# Tuning a minibinder against a DUF1425 domain-containing protein

The surface covered by the binder combined the face of a β-sheet with neighbouring loops and a partly hydrophobic C-terminal tail. It belonged to a DUF1425 domain-containing protein from Chromobacteriaceae, and the binder was a 75-residue miniprotein. All structures and binding effects described here were computed with a model, not measured.

Target sequence: MNMRHIRRCLLLAALAAAPLCHADGLESKLEMLGKMDNIKVESARVVKRNDFLNVQAELSNSATKQQMLFYRFKWLDGSGMQTGAEETWKQLQLQGLERKSIQTVAPTPQAADFRLELQSPDNSVNLFR

Starting binder sequence: DDDSKYDVYAYVNPYTDKDGVKVYALLILIVKKGGSEYNADIIIIGPYSNPDLSEEEVIRRFRRFVRRLKRLLRR

Predicted complex (target, then binder):
């Protein structure tokens, strides 16, 4: 019964290797619709719960003034095809220097991946100015 | 137009998509007067592409569209 330590070590090594080897994995899931000065997606955690993907993403504002942000999730099945209805855009306020988490659940159990779309009005061209 | 029940804010995002195409997204916020911009009705149009138009020309077309929307909101 001396082999249980070896299995635990292998599990830890596998988990550590995946996140540590991929510095840009989150960035491939982000779709920035324009400039995002001072806005960063710091992390995203994905877990499957009750057959549905759950995503928690941490957003930050490095400016000293508050910013308005618009976001939505696009859900993809195992083939990379959109699954579920197109989501409406959600509005978020980030105070100066704030970090804030957003959380969402995929609308279908077929969702295997996501894309996060972002827009920043404070980095946009104001049409009437 | 001070007799409108709504304030309308509009922004455009020019960017290059994943295929290298110059595109534009139009964001419109419709806020009931006295209300919060964080409780706005949101309209997003795009991505729009027209390689024959400059950014300035696209912006002018978007301004005309938003002005027409403002007139419709006055009822």
């Amino acid at each position: 019964m001396n082999m249980r330590h070896i299995r635990r070590c292998l599990l830890l090594a596998a988990l550590a290797a995946a996140p540590l080897c991929h510095a840009d994995g989150l960035e491939s899931k982000l779709e920035m619709l324009g400039k995002m000065d001072n806005i960063k997606v710091e992390s995203a955690r994905v877990v499957k719960r009750n057959d549905f993907l759950n995503v928690q993403a941490e957003l930050s504002n490095s400016a000293t003034k508050q910013q308005m942000l618009f976001y939505r999730f696009k859900w993809l099945d195992g083939s990379g095809m959109q699954t579920g209805a197109e989501e409406t855009w959600k509005q978020l306020q980030l105070q100066g220097l704030e970090r804030k988490s957003i959380q969402t659940v995929a609308p279908t159990p077929q969702a295997a991946d996501f894309r996060l779309e972002l827009q920043s009005p404070d980095n946009s061209v104001n049409l009437f100015r | 137009d001070d007799d409108s029940k709504y304030d309308v804010y509009a922004y455009v995002n020019p960017y290059t998509d994943k295929d290298g195409v110059k595109v534009y997204a139009l964001l419109i916020l419709i806020v009931k007067k006295g209300g919060s911009e964080y409780n706005a009705d949101i309209i997003i149009i795009g991505p729009y592409s027209n390689p024959d138009l400059s950014e300035e020309e696209v912006i002018r077309r978007f301004r005309r569209f938003v002005r027409r929307l403002k007139r419709l909101l006055r009822r």

The binder's first strand ran alongside the tail, with A10 and V12 forming backbone hydrogen bonds to target L127 and V125, respectively. Its helix covered target L127 and F128, while L27 and L29 on its second strand rested against target F70 in the sheet.

Each trial made substitutions in the best binder so far, called the baseline, and was judged against it.

## 1. K70Q

The K70Q variant was predicted to perform on par with the baseline against the target. K70, in the binder's helix, had only grazed target F128, and glutamine made no lasting contact. The positive charge probably contributed little at this edge of the interface. The baseline kept its lysine.

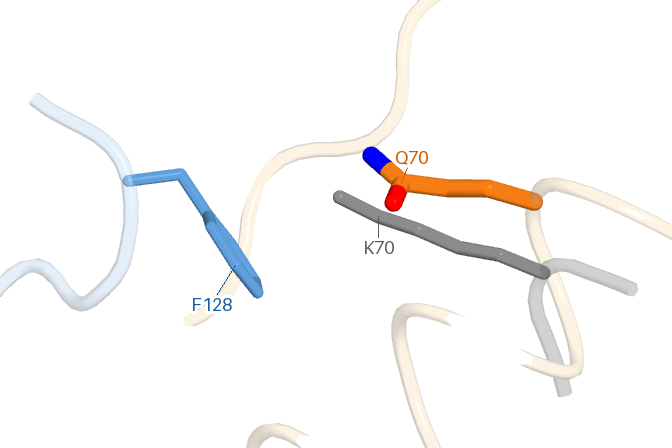
K70Q beside target F128, with the old side chain in gray, the new one in orange and the target residue in blue. Only one of the repeated predictions is pictured each time, with dashes for its possible hydrogen bonds; the description keeps to bonds found in a majority of the models.

## 2. A10V

If tested, A10V was expected to come out behind the baseline. On the first strand, alanine had touched target L127 and F128. Valine kept the backbone bond and packing with L127 but lost F128. Binder V12 also slipped off target V125, and binder R63 lost its hydrogen bond to the L127 backbone, although binder Y38 gained contact with target Q67.

The branched side chain may have crowded the tail, disturbing its neighbours' contacts. Alanine stayed.

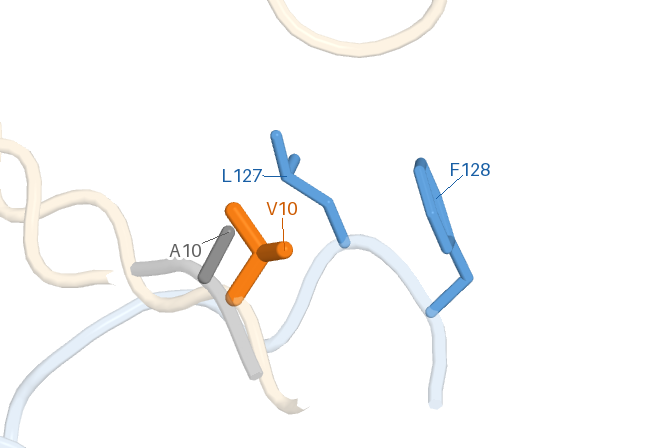
A10V with target L127 and F128.

## 3. N13L

Under N13L, the modelled interface became far weaker. N13, on the first strand, had nestled against target G34 and S124 and hydrogen-bonded to the serine. With leucine, the binder could not be placed reliably. Leucine is close to asparagine in size but cannot form side-chain hydrogen bonds, which suggested that polarity mattered here. The substitution was dropped.

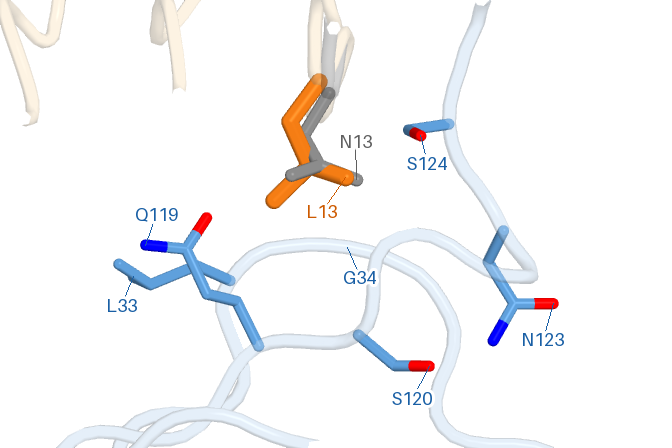
N13L among target residues including G34, Q119 and S124.

## 4. A10L, E37K and I59L

I'd call A10L, E37K and I59L together a heavy loser for predicted binding. Binder A10 had paired with the tail, loop residue E37 had contacted target M68 and Q91, and helix residue I59 had brushed target L127. No dependable arrangement emerged for the variant.

Crowding at position 10 would fit the valine result, but the charge reversal at 37 and the helix change could not be separated from it. None was retained.

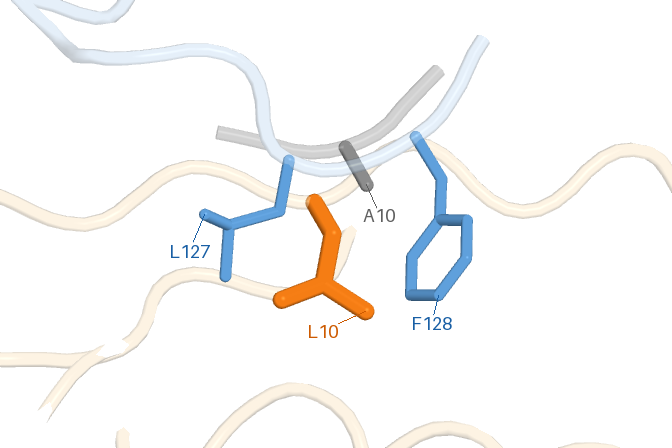
A10L with target L127 and F128.

## 5. N13W, Y38T and V66I

Against the target, the variant with N13W, Y38T and V66I performed far worse than the baseline in the prediction. Its position on the target was uncertain, so only the old contacts offered clues. Tryptophan replaced the small amide that had bonded to target S124, threonine removed a loop ring lying against target M68 and Q93, and isoleucine enlarged a helix residue beside target F128. Any of these could have contributed, and the baseline stood.

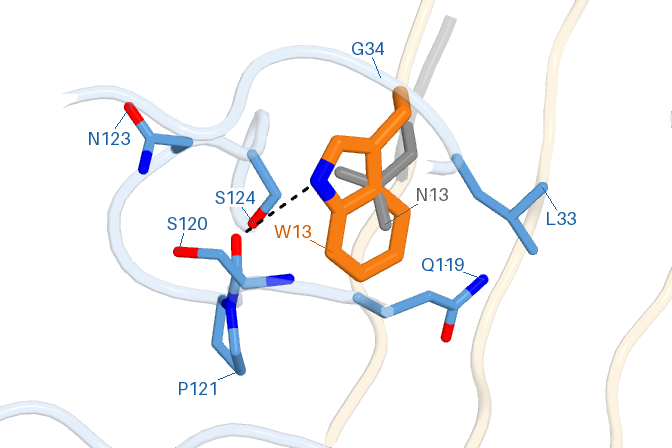
N13W among target residues including G34, Q119, P121 and S124.

## 6. A10K

If put to the test, A10K was expected to finish far behind the baseline. A long, charged side chain replaced the methyl group next to target L127 and F128, and no reliable complex resulted. Since uncharged valine had also fared poorly, limited space seemed the common problem, perhaps compounded here by burying a charge. Alanine again remained.

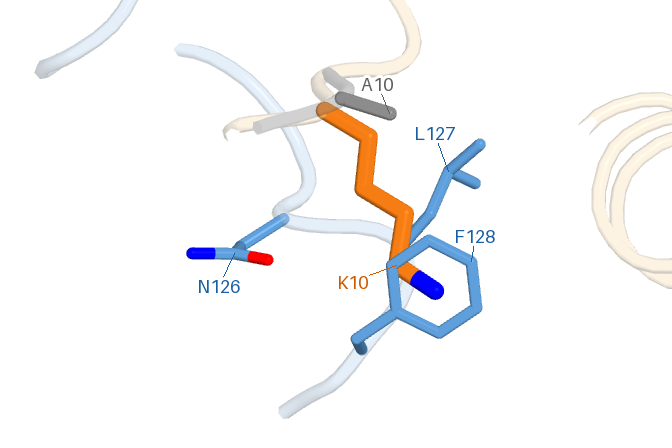
The A10K variant laid onto the earlier design's pose, with target N126, L127 and F128.

## 7. P14L

With P14L, the computed interface became neither clearly stronger nor weaker. This first-strand proline had only skimmed target G34, and leucine found no steady partner. Binder V66 picked up contact with target L127, without evident benefit. The extra hydrophobic surface at position 14 apparently had nothing to rest on, and proline was kept.

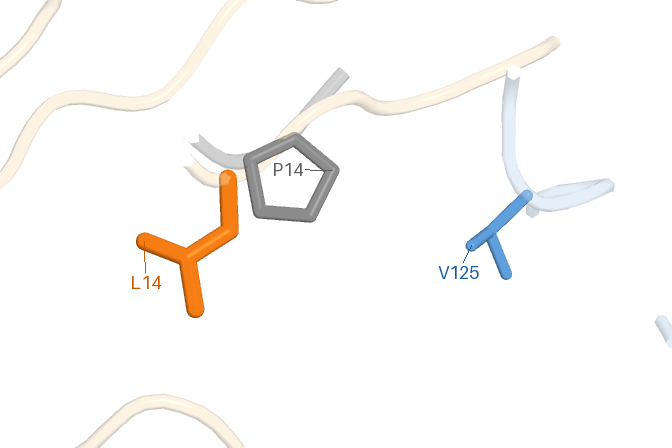
P14L with target V125.

## 8. V12F, L27I and R67N

I'd call the combination of V12F, L27I and R67N a predicted winner for binding the target. On the second strand, I27 preserved leucine's contacts with target F70 and P121 and added target Q119. Binder F12 and N67 touched the same tail residues as their predecessors. Elsewhere, binder Y38 gained a hydrogen bond to the backbone of target M68 and binder I44 met target F70, while binder Y11 left target N126.

A closer fit against the sheet was a plausible explanation, though no single substitution could be credited. All three entered the baseline.

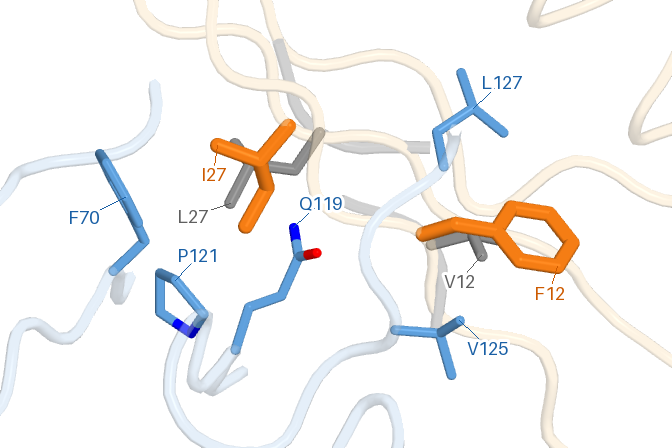
V12F and L27I with target F70, Q119, P121, V125 and L127.

## 9. F12V, E37I and Y38N

The variant carrying F12V, E37I and Y38N was predicted to perform better than the baseline against the target. Restoring valine at binder position 12 preserved the backbone bond to target V125 and the packing against L127, but gave up packing against V125. In the binder's loop, I37 kept its backbone bond to target Q91 while leaving target M68. N38 retained only target Q93 among tyrosine's partners.

Along the first strand, Y11 regained target N126, N13 bonded to target Q119 and P14 reached target V125. Binder F62 and R63 lost packing against target L127. These mixed changes did not clearly explain the gain, but all three substitutions were carried forward.

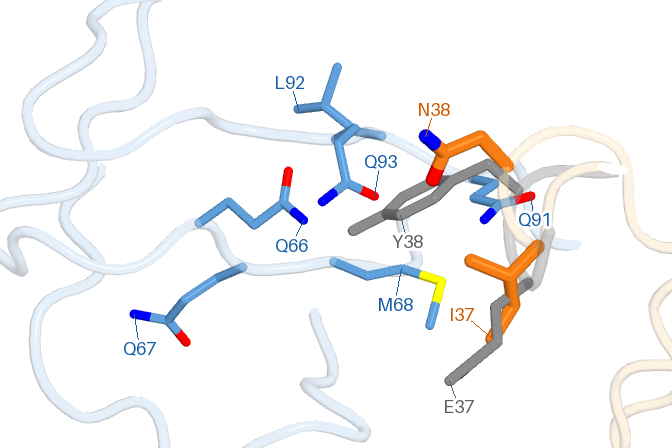
Y38N and E37I with target residues including M68, Q91 and Q93.

## 10. N13D

If tested, N13D was expected to come out ahead of the baseline. Asparagine had been hydrogen-bonded to target Q119 and the backbone of target L33. Aspartate kept the Q119 bond, settled against target G34 and S124, and engaged target K35 through both a salt bridge and a hydrogen bond to its backbone.

The backbones of binder P14 and N38 gained bonds to target K35 and Q91, respectively, and binder I42 reached target W89. Some first-strand packing was lost, including binder A10 against target F128.

Unlike leucine or tryptophan, aspartate preserved a small, polar side chain, and its negative charge probably helped by complementing the target's lysine. N13D joined the baseline.

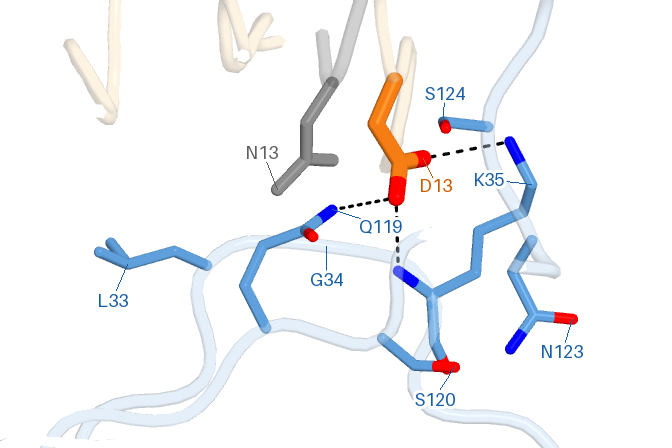
N13D among target residues including G34, K35, Q119 and S124.

## 11. I42E

Under I42E, the interface was predicted to become much weaker. I42, on the binder's third strand, had lain against target F70, W89 and Q91. The glutamate variant had no trustworthy placement. A carboxylate is costly to remove from water, and this largely aromatic patch likely offered little compensation. Isoleucine stayed.

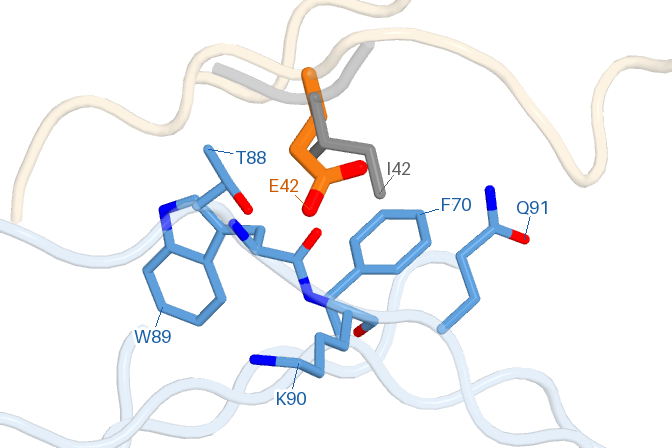
The I42E variant laid onto the earlier design's pose, with target residues including F70, W89 and Q91.

## 12. I42E, N50D and N67R

I'd rate I42E with N50D and N67R a loser for predicted binding, by a wide margin. Binder N50 sat in a loop without persistent target contact, while N67R restored the original helix residue beside target F128. The binding geometry was again unresolved. I42E alone had caused a large drop and was probably enough to explain this one. Its companions did not rescue it, and all were discarded.

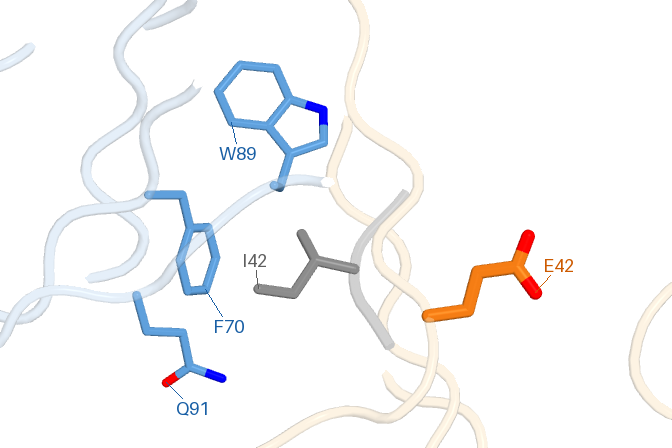
I42E in the variant laid onto the earlier design's pose, with target F70, W89 and Q91.

## 13. I44W

Against the target, the modelled I44W variant performed worse than the baseline. From the third strand, isoleucine had touched target F70, W89 and Q119, whereas tryptophan held no stable contact. Neighbouring binder I42 lost target W89 and Q91, and binder V66 lost target L127. New contacts elsewhere, including binder A25 with target L33, did not compensate.

The indole was probably too bulky to fit, even beside other aromatic rings. The baseline was unchanged.

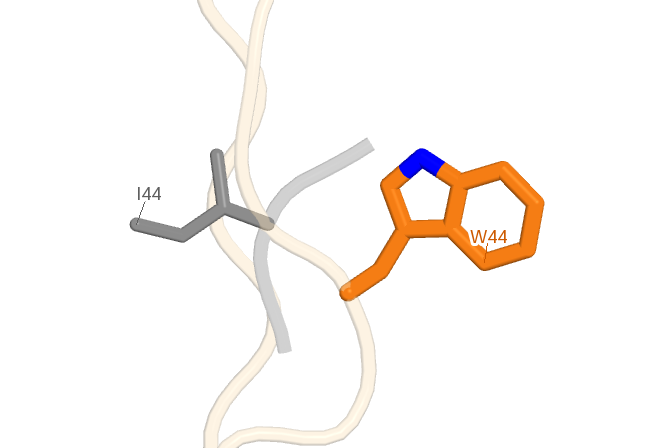
I44W with the old binder laid onto the new pose and no target residue close enough to draw.

## 14. R63F

In a test, R63F would be expected to fall far behind the baseline. This helix arginine had both leaned on target L127 and F128 and hydrogen-bonded to the L127 backbone. With phenylalanine, the prediction did not settle on a binding arrangement. The ring could not supply that bond and may also have fitted less easily than a flexible chain. Arginine was retained.

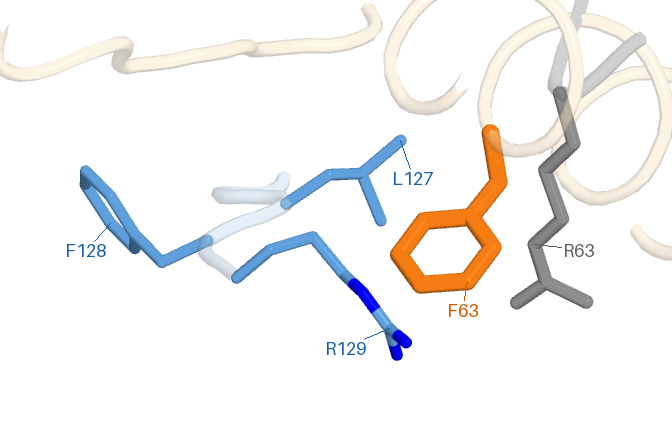
R63F with target L127, F128 and R129.

## 15. A10V, L29K and R63I

Under A10V, L29K and R63I, the computed interface became far weaker, and the binder's placement was unreliable. Valine had already been unfavourable at position 10 in an earlier baseline. Lysine introduced a charge where the second strand met target F70, and isoleucine removed the helix side chain's ability to bond to target L127. Each was a plausible liability, but their shares were unknown. None was kept.

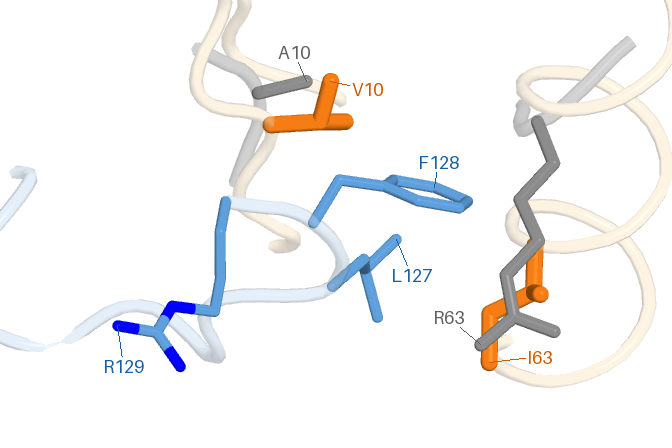
R63I and A10V with target L127, F128 and R129.

## 16. L29F, I42F and R63M

I'd call L29F, I42F and R63M a major loser for predicted binding. Packing remained extensive: binder F29 added target M68 and P121 to its F70 contact, F42 kept isoleucine's partners, and binder I59 reached target L127. Binder M63 still touched target L127 and F128 but lacked arginine's hydrogen bond. Binder D13 and P14 also lost their bonds to target K35, including the salt bridge.

Extra packing apparently could not replace these polar interactions, although the responsible substitution was not isolated. The baseline stood.

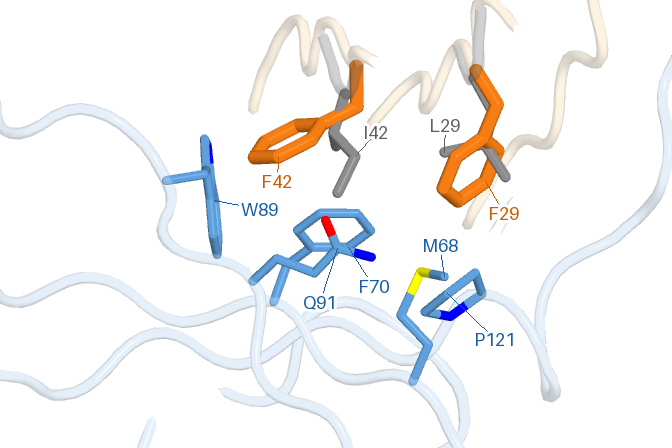
I42F and L29F with the old binder laid onto the new pose, showing target M68, F70, W89, Q91 and P121.

## What this target wants from a binder

The best design came from trial 10 and was predicted to bind far better than the start. It carried N13D, L27I, E37I, Y38N and R67N, with position 12 back at valine.

Final binder sequence: DDDSKYDVYAYVDPYTDKDGVKVYALIILIVKKGGSINNADIIIIGPYSNPDLSEEEVIRRFRRFVNRLKRLLRR

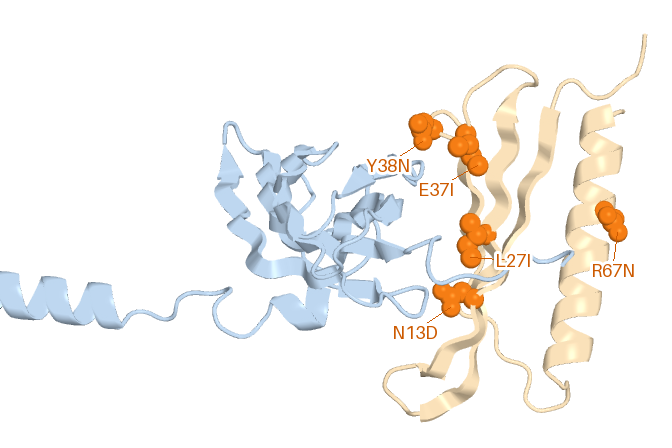
The final complex, with the target in pale blue, the binder in pale orange and side chains that differ from the start as orange spheres.

Along the target's tail, the predictions favoured backbone pairing through binder positions 10 and 12. Position 10 did best with a small alanine, while both valine and phenylalanine appeared at 12 in improved designs. The binder's F62, R63, V66 and N67 covered the patch formed by target L127 and F128, with arginine preferred at 63, probably because it could both pack and hydrogen-bond.

Beside target K35, the predictions favoured a short, acidic side chain at binder position 13, the only improvement traced to a single substitution. Over the sheet around target F70 and W89, they favoured medium-sized aliphatic residues at binder positions 27, 29, 42 and 44, with the most direct evidence at the last two. Binder loop positions 37 and 38 held target Q91 through their backbones, leaving their side-chain preferences unclear.

The changes to avoid, by these predictions, were added bulk at binder positions 10 and 44, hydrophobic replacements at 13 and 63, and a negative charge at 42.